# Fitting an antibody to a helix-turn-helix protein

The surface covered by this antibody was a patch of short helices and connecting loops, rich in charged side chains. Glutamates and an aspartate lay among arginines and lysines, with a few small or greasy residues between them. The patch belongs to the target, an HTH cro/C1-type domain-containing protein, and the binder was an antibody Fv, made of paired heavy-chain and light-chain variable domains.

Target sequence: MKIKNQVREHREKKEITQEQLSRELDVSRQTVNSIENGKYNPSLELALKIAEAFNTEVEKIFQLEK

Starting antibody: VH: QVQLVESGGGVVRPGRSLRLSCAASGFTVSSDIMNWVRQAPGKGLEWVAYITSLLSGKYYRDSVKGRFTISRDDSKNTLYLQMNSLRTEDTAVYYCAREVYTYDDSSGPENVELVWGLGTTVTVSS VL: DIVMTQSPLSLSVTPGEPASISCRSSQSLLDDDGDDLLDWYLQKPGHSPQLLIYLAPNNFSGVPDRFSGSGSGTEYTLKISRVEAEDVGVYYCMQRTIRSLTFGQGTKLEIK

Predicted complex (target, then binder):
């Protein structure tokens, strides 16, 4: 069972770059890119940080894929 | 024009504390990722700490963790570095630096600019 | 820790002549996306450092074409095809990872 996410959509809505988001989250730009492309699922801690950075609930960014 | 002015440097003995200030103008300090960067005499520039804008997360180089605290006061538009338990290897010119990004909704290479202050000198010696 | 080593540390150039500054890192600065995380800054006398080159070969907005960056991995070069009086200052290379920003010692450029 995979996790889908809308990290790219939220980032683009705030008009910030992958590099800026990576600095906000204290991760590599590659990590942000891999999450956005579905190649890598974040840890729970990182997912909660992402939700807080976008000021929304984690369930609105990350969902189980059917 | 100068948008960042550091102050609070001085000469102190090891084990003492100093608080550095970085007064900002022309932008709101809480809106951007802000850094402290230092340069020891005859050495390269060395990142010390940064504070994020969205999460207000605080990150430090290992050699200063637990001794230094980055913070900001939005009412004074000022970034701070509280330096405790100072050591001789902390002797340096300290700069604050603003991260300025240009958004173009690309996932490719992006320019990010560090915009620097003028620096303030800290000397730790017995 | 990434050590950044610049050479030369001082350079005296006749106006109109080329200049070249090298920067070597103790570790590769090439990320998995193929970007070299290496920037160049110039600090003119009495001014704050200003960005010249980002991600190795890319000129920042407004930087003249006589400045060019090259290199990859651990070895990088900043070239000025024809030095002008306004180019005087200290040039720094900087690597940028998310946890550590490391700079070279600086290269002071002077006019003969």
């Amino acid at each position: 069972m995979k996790i889908k996410n809308q990290v790219r959509e939220h980032r683009e809505k705030k008009e910030i770059t992958q590099e800026q988001l990576s600095r906000e989250l204290d991760v590599s730009r590659q990590t942000v890119n891999s999450i956005e492309n579905g190649k890598y699922n974040p840890s729970l801690e990182l997912a909660l940080k992402i939700a807080e950075a976008f000021n929304t609930e984690v369930e609105k960014i990350f969902q189980l894929e059917k | 024009q100068v948008q960042l002015v550091e102050s609070g440097g001085g000469v102190v003995r090891p084990g003492r504390s100093l608080r550095l200030s970085c007064a900002a103008s022309g932008f709101t300090v809480s809106s951007d990722i802000m850094n402290w960067v230092r340069q020891a005499p005859g050495k390269g520039l060395e990142w010390v700490a940064y504070i994020t804008s969205l999460l207000s997360g605080k990150y430090y180089r290992d050699s200063v963790k637990g001794r230094f605290t980055i913070s900001r006061d939005d009412s004074k538009n000022t970034l701070y570095l509280q330096m405790n338990s100072l050591r001789t290897e902390d002797t340096a010119v300290y700069y604050c630096a603003r991260e300025v990004y240009t958004y173009d909704d690309s996932s490719g290479p992006e320019n990010v600019e560090l915009v620097w202050g003028l620096g303030t000198t800290v000397t730790v010696s017995s | 820790d990434i050590v950044m080593t610049q050479s030369p540390l001082s350079l005296s150039v006749t106006p109109g002549e080329p200049a070249s500054i090298s920067c070597r890192s103790s570790q590769s600065l090439l990320d998995d996306d193929g970007d070299d995380l290496l920037d160049w800054y110039l600090q003119k006398p009495g001014h704050s450092p200003q960005l010249l080159i980002y991600l190795a070969p890319n000129n920042f907005s407004g930087v003249p074409d006589r400045f060019s960056g090259s290199g990859s991995g651990t070895e990088y070069t900043l070239k000025i095809s024809r030095v002008e009086a306004e180019d005087v200052g200290v040039y720094y290379c900087m690597q940028r990872t998310i946890r550590s920003l490391t700079f070279g010692q600086g290269t002071k450029l002077e006019i003969k």

Residues are numbered sequentially along each chain, without an antibody numbering scheme. Every structure and binding effect described here was predicted by computer, not measured.

In the starting model, heavy-chain CDR-H1 and CDR-H2 gathered around target Arg23 and Glu24, while CDR-H3 lay along the stretch from target Glu15 to Gln20 and also reached Arg23. The light chain made salt bridges to target Glu19, Asp26 and Arg29. Each design below added a substitution to the working design, meaning the best antibody up to that point, and was compared with it.

## 1. Heavy-chain Thr52→Tyr

Heavy-chain Thr52→Tyr was predicted to diminish binding sharply. The threonine, in CDR-H2, had rested against target Glu24. With tyrosine there, the antibody could not be placed reliably on the target, leaving no new contacts to interpret. A plausible inference is that this position had too little room for a longer side chain. The starting antibody remained the working design.

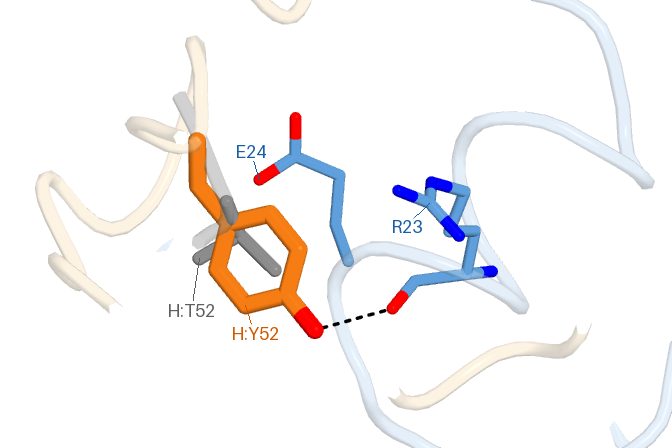
Heavy-chain Thr52→Tyr beside target Arg23 and Glu24, with the old side chain in gray, the new one in orange and the target residues in blue. Throughout, dashed lines are the polar contacts of just the one model drawn; the description keeps to bonds found in a majority of the models.

## 2. Heavy-chain Tyr101→Arg

Predicted binding stayed about the same with heavy-chain Tyr101→Arg. The CDR-H3 tyrosine had packed against target Glu19 and Gln20. Arginine kept the Gln20 contact and formed a salt bridge to Glu19, but it also brought a positive charge close to target Arg23.

Elsewhere, light-chain Arg96 lost its own bridge to Glu19. Target Glu24 gained hydrogen bonds with heavy-chain Thr52 and the Leu55 backbone, and lost its packing with heavy-chain Ile33. These gains and losses may have cancelled, and tyrosine was retained.

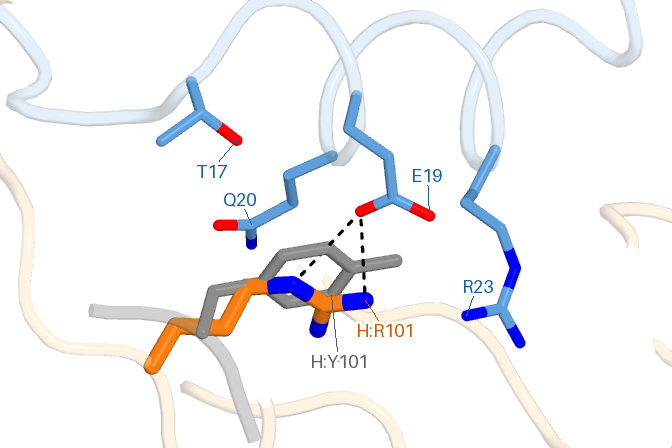
Heavy-chain Tyr101→Arg with target Thr17, Glu19, Gln20 and Arg23.

## 3. Heavy-chain Asn111→Gln

Heavy-chain Asn111→Gln made no appreciable difference to predicted binding. This substitution lengthened an amide side chain in CDR-H3 by a carbon, and neither version made lasting contact with the target. The neighbouring heavy-chain Glu110 gained a hydrogen bond to the backbone of target Glu19, without evident benefit. The working design kept asparagine.

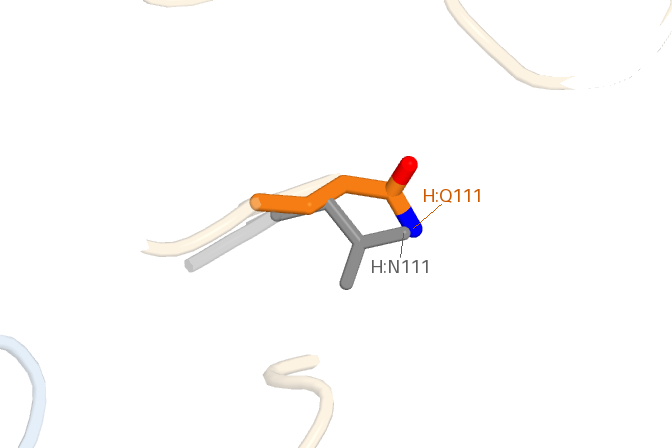
Heavy-chain Asn111→Gln, with no target residue near enough to be drawn.

## 4. Heavy-chain Leu55→Met

With heavy-chain Leu55→Met, binding was predicted to hold steady. The CDR-H2 leucine had lain against target Lys49, Glu52 and Ala53, all on one helix. Methionine preserved those contacts and also reached target Leu25. It is a flexible hydrophobic residue of similar volume, so it probably did much the same job. Leucine stayed in place.

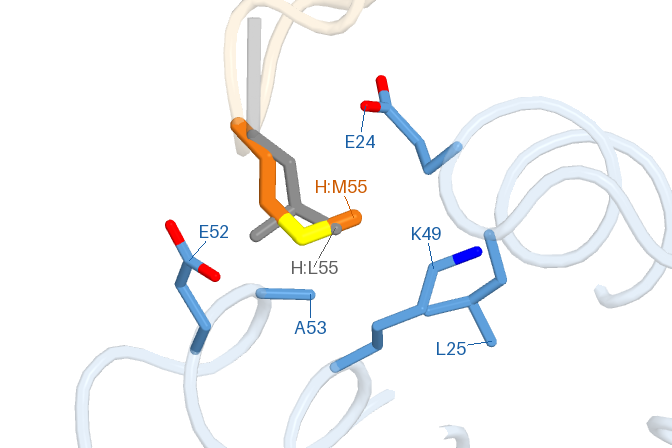
Heavy-chain Leu55→Met among target Glu24, Leu25, Lys49, Glu52 and Ala53.

## 5. Heavy-chain Tyr103→Ile

Heavy-chain Tyr103→Ile was predicted to leave binding essentially unchanged. The tyrosine, in CDR-H3, had spread across the target loop formed by Glu15, Ile16 and Thr17, whereas isoleucine only grazed Thr17. Losing that much packing might have been expected to matter, and the contacts do not explain why it did not. The substitution was not carried forward.

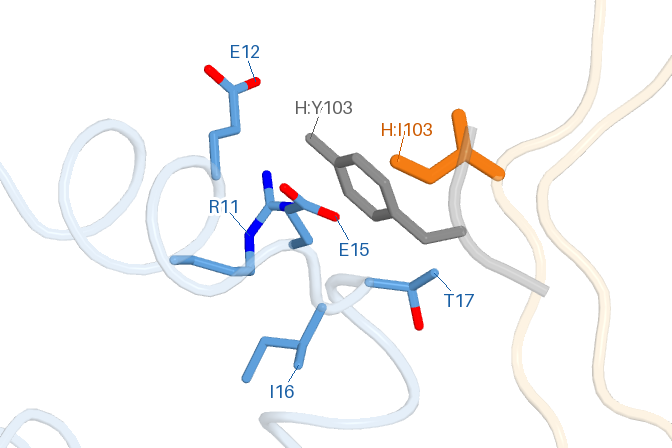
Heavy-chain Tyr103→Ile near target Arg11, Glu12, Glu15, Ile16 and Thr17.

## 6. Heavy-chain Asp105→Tyr

The prediction for heavy-chain Asp105→Tyr was little or no change in binding. Aspartate at this CDR-H3 position had only brushed target Glu12, and the larger tyrosine packed against it. A contact with a flexible, charged side chain at the edge of an interface often adds little, which may have been the case here. The working design was left as it was.

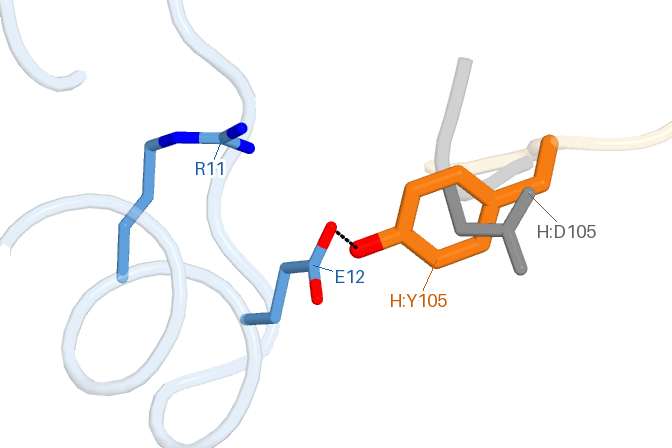
Heavy-chain Asp105→Tyr near target Arg11 and Glu12, with the old antibody laid onto the new pose.

## 7. Light-chain Arg96→His

Light-chain Arg96→His was predicted to boost binding greatly. The arginine, in CDR-L3, had formed a salt bridge with target Glu19, and histidine replaced it with a hydrogen bond to the same residue. Contacts also shifted in CDR-L1, where light-chain Asp35 began to pack against target Arg29 and light-chain Asp33 lost its salt bridge to that arginine.

Histidine is shorter, less flexible and usually uncharged. It may have satisfied Glu19 without adding positive charge to a region that already held target Arg23 and Arg29, or it may have let the light chain sit more comfortably. Both ideas are inferences, and the contacts alone do not account for the size of the gain. This antibody became the working design.

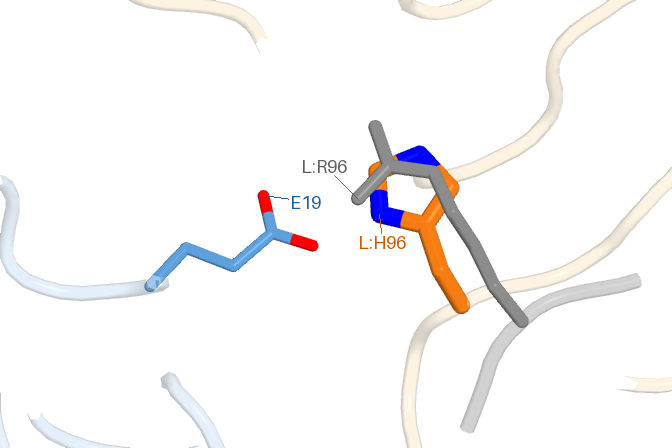
Light-chain Arg96→His beside target Glu19.

## 8. Heavy-chain Tyr101→His

Added to the new working design, heavy-chain Tyr101→His left predicted binding about level. Histidine packed against target Glu19 and Gln20 as tyrosine had, suggesting that a smaller ring could cover this spot adequately. Heavy-chain Tyr50 also gained a hydrogen bond to the backbone of target Arg23, to no clear effect. The substitution was set aside.

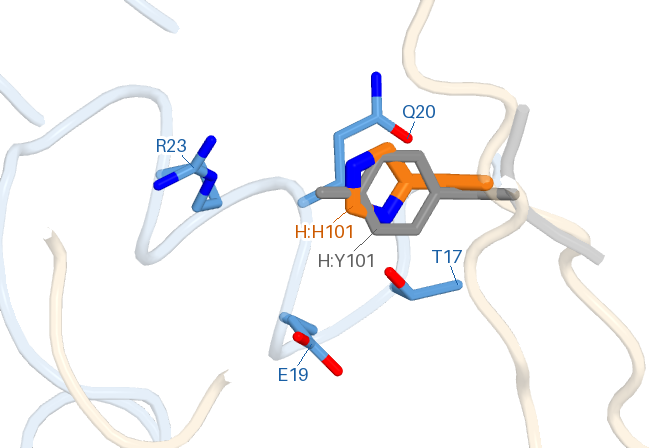
Heavy-chain Tyr101→His with target Thr17, Glu19, Gln20 and Arg23.

## 9. Heavy-chain Ser53→Tyr

Heavy-chain Ser53→Tyr was predicted to diminish binding. The CDR-H2 serine had hydrogen-bonded to target Glu24 through both its backbone and its hydroxyl, and tyrosine kept only the backbone bond. Heavy-chain Thr52 and the Leu55 backbone picked up hydrogen bonds to Glu24, while heavy-chain Tyr50 traded its bond to target Asp26 for one to the Arg23 backbone.

Tyrosine also carries a hydroxyl, but much farther from the main chain. The likely cost was the loss of a short donor positioned to meet the glutamate's carboxylate. The working design kept serine.

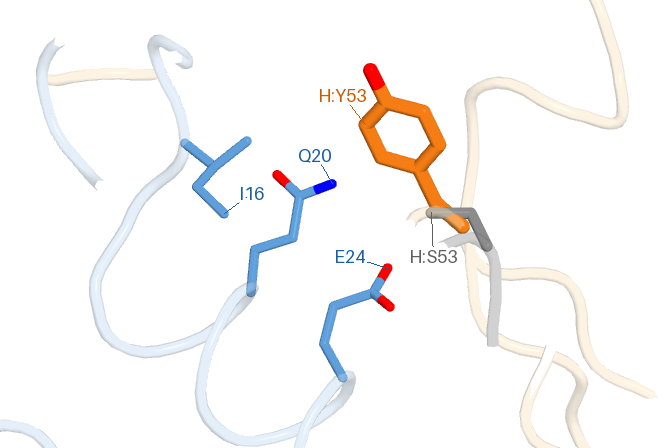
Heavy-chain Ser53→Tyr near target Ile16, Gln20 and Glu24.

## 10. Heavy-chain Asn35→Gln

Predicted binding diminished with heavy-chain Asn35→Gln. The CDR-H1 asparagine had made a hydrogen bond to target Arg23, but glutamine made only glancing contact with it. Light-chain Asp35 also stopped packing against target Arg29.

Both side chains end in an amide, so the difference was probably geometric. Hydrogen bonds depend on distance and angle, and an extra carbon can carry the amide out of alignment. Asparagine was retained.

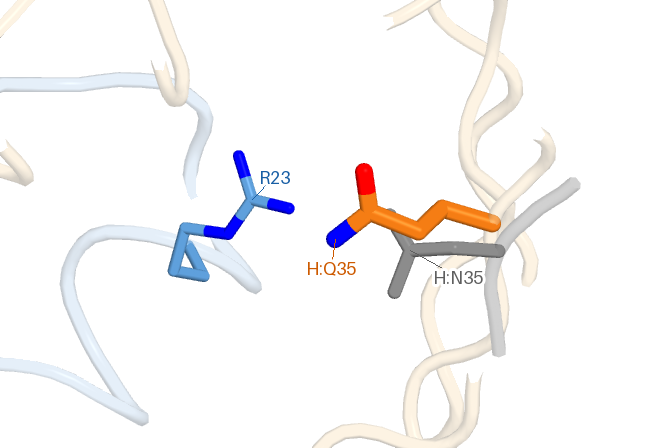
Heavy-chain Asn35→Gln beside target Arg23.

## 11. Heavy-chain Thr52→Glu

Heavy-chain Thr52→Glu was predicted to diminish binding severely. Where threonine had packed against target Glu24, glutamate gave no trustworthy model of the complex. Repulsion between the carboxylates could have contributed, but uncharged tyrosine had fared similarly in design 1. The simpler inference covering both is that this spot needed a compact side chain. Threonine stayed.

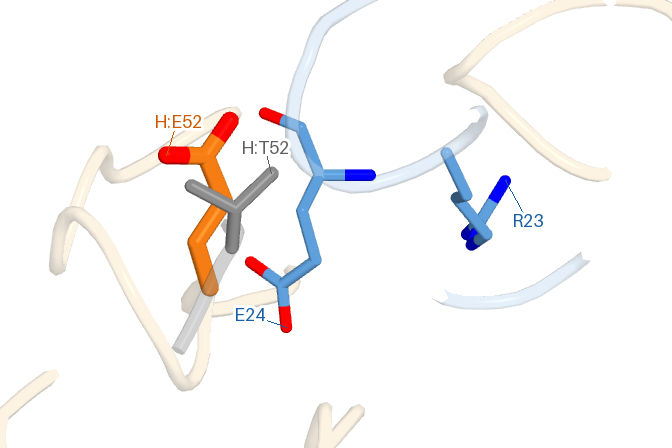
Heavy-chain Thr52→Glu with target Arg23 and Glu24.

## 12. Heavy-chain Ser53→Arg

For heavy-chain Ser53→Arg, the prediction was diminished binding. Arginine kept the backbone hydrogen bond to target Glu24 but lost the one from serine's side chain, and it formed no salt bridge despite its opposite charge. Heavy-chain Thr52 and the Leu55 backbone again gained bonds to Glu24 without making up the difference.

Chemically different replacements had now lost the same interaction, which strengthened the case for a small hydroxyl side chain here. The substitution was dropped.

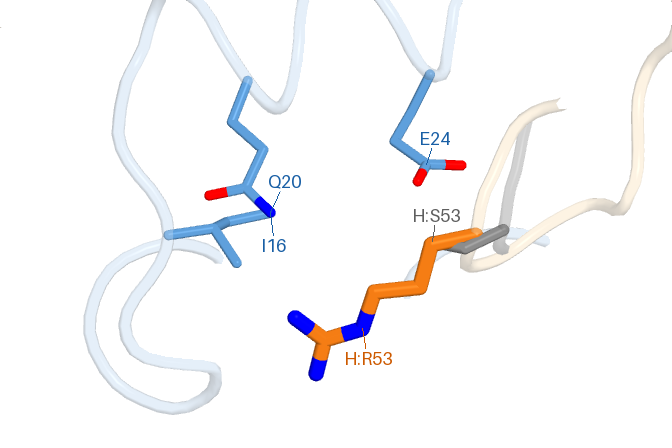
Heavy-chain Ser53→Arg near target Ile16, Gln20 and Glu24.

## 13. Light-chain Arg99→Thr

Light-chain Arg99→Thr was predicted to boost binding. The CDR-L3 arginine had made a salt bridge to target Asp26, and its backbone had hydrogen-bonded to target Arg23. Threonine kept the backbone bond, hydrogen-bonded to Asp26, and packed against target Asp26 and Val27. Its hydroxyl and methyl groups appeared well matched to a loop with an acidic residue beside a hydrophobic one.

Heavy-chain Tyr50 also gained a hydrogen bond to the target Arg23 backbone, although that bond had appeared in design 8 without a benefit. Light-chain Thr99 joined His96 in the working design.

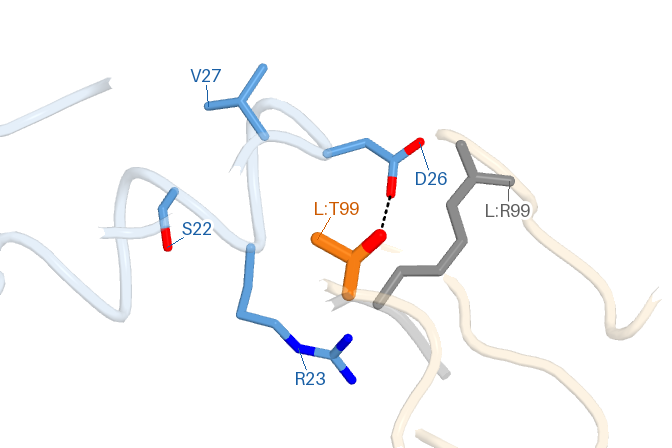
Light-chain Arg99→Thr among target Ser22, Arg23, Asp26 and Val27.

## 14. Heavy-chain Tyr101→His

Heavy-chain Tyr101→His, now tried alongside both light-chain substitutions, was predicted to have a negligible effect on binding. Either ring packed against target Glu19 and Gln20, as in design 8. Heavy-chain Leu54 lost contact with target Lys14 at no apparent cost, suggesting that this contact was a minor one. The working design kept tyrosine.

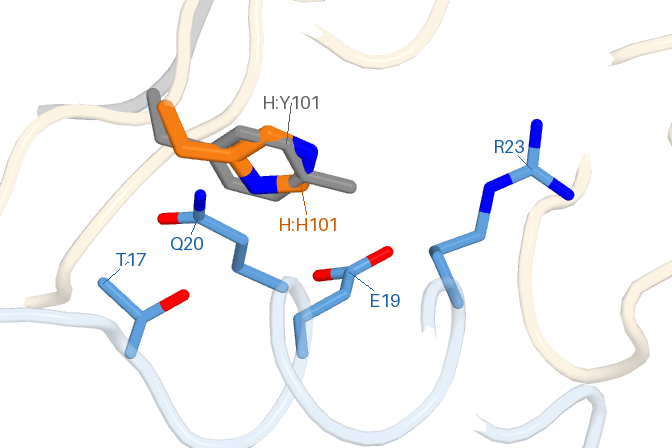
Heavy-chain Tyr101→His beside target Thr17, Glu19, Gln20 and Arg23.

## 15. Heavy-chain Leu55→Trp

Binding was predicted to diminish with heavy-chain Leu55→Trp. Tryptophan kept leucine's contacts with target Lys49 and Glu52 and added Leu25, but it lost Ala53. Methionine had reached Leu25 while keeping Ala53, so the broad, rigid ring probably fitted this helix less well. Heavy-chain Leu54 also lost contact with target Lys14, a less likely cause given design 14. Leucine was retained.

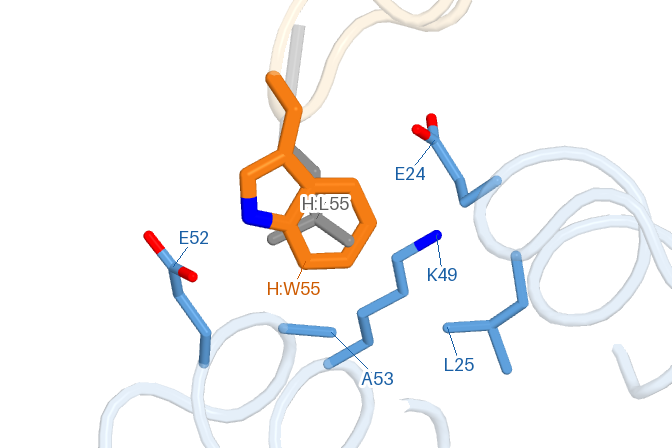
Heavy-chain Leu55→Trp among target Glu24, Leu25, Lys49, Glu52 and Ala53.

## The final design

The best design overall was design 13, carrying light-chain Arg96→His + Arg99→Thr and an unchanged heavy chain. Together these substitutions were predicted to boost binding greatly over the starting antibody, and the interface was modelled with confidence.

Final antibody: VH: QVQLVESGGGVVRPGRSLRLSCAASGFTVSSDIMNWVRQAPGKGLEWVAYITSLLSGKYYRDSVKGRFTISRDDSKNTLYLQMNSLRTEDTAVYYCAREVYTYDDSSGPENVELVWGLGTTVTVSS VL: DIVMTQSPLSLSVTPGEPASISCRSSQSLLDDDGDDLLDWYLQKPGHSPQLLIYLAPNNFSGVPDRFSGSGSGTEYTLKISRVEAEDVGVYYCMQHTITSLTFGQGTKLEIK

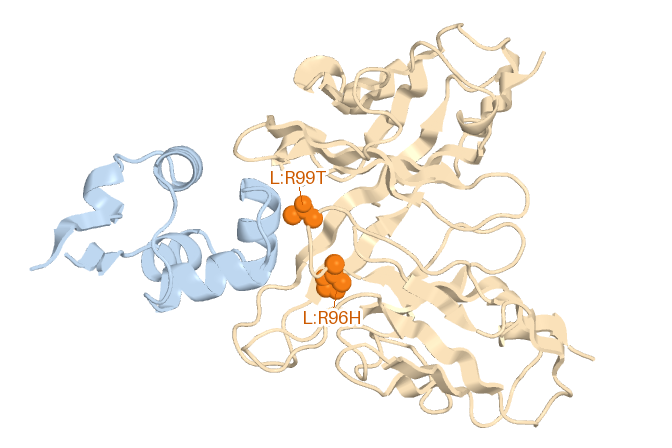
The whole final complex, with the target in pale blue, the antibody in pale orange and the side chains that differ from the start as orange spheres.

## What this target wants from a binder

The predictions favored a closely fitted heavy-chain core around target Arg23 and Glu24. Arg23 met a hydrogen bond from heavy-chain Asn35, a salt bridge from Glu99 and packing from Ile33 and Tyr50. Glu24 was cradled by a compact heavy-chain Thr52, the short hydroxyl side chain of Ser53 and the CDR-H2 backbone. Nearby, heavy-chain position 55 suited a medium-sized hydrophobic residue, leucine or methionine, against target Lys49, Glu52 and Ala53.

On the light chain, the predictions favored shorter polar residues over arginine opposite the target's acids: histidine at position 96 for target Glu19, and threonine at position 99 for target Asp26 and Val27. Light-chain Asp31 and Asp35 formed salt bridges with target Arg29 in the final model, though no substitution tested their importance. Heavy-chain positions 101, 103, 105 and 111 tolerated the substitutions tried but offered no gain.

The predictions argued against larger side chains at heavy-chain positions 35, 53 and especially 52, and against tryptophan at position 55. They also gave no support for placing arginine near a target carboxylate on the strength of charge alone. On this highly charged surface, side-chain size and hydrogen-bond geometry appeared to be the better guides.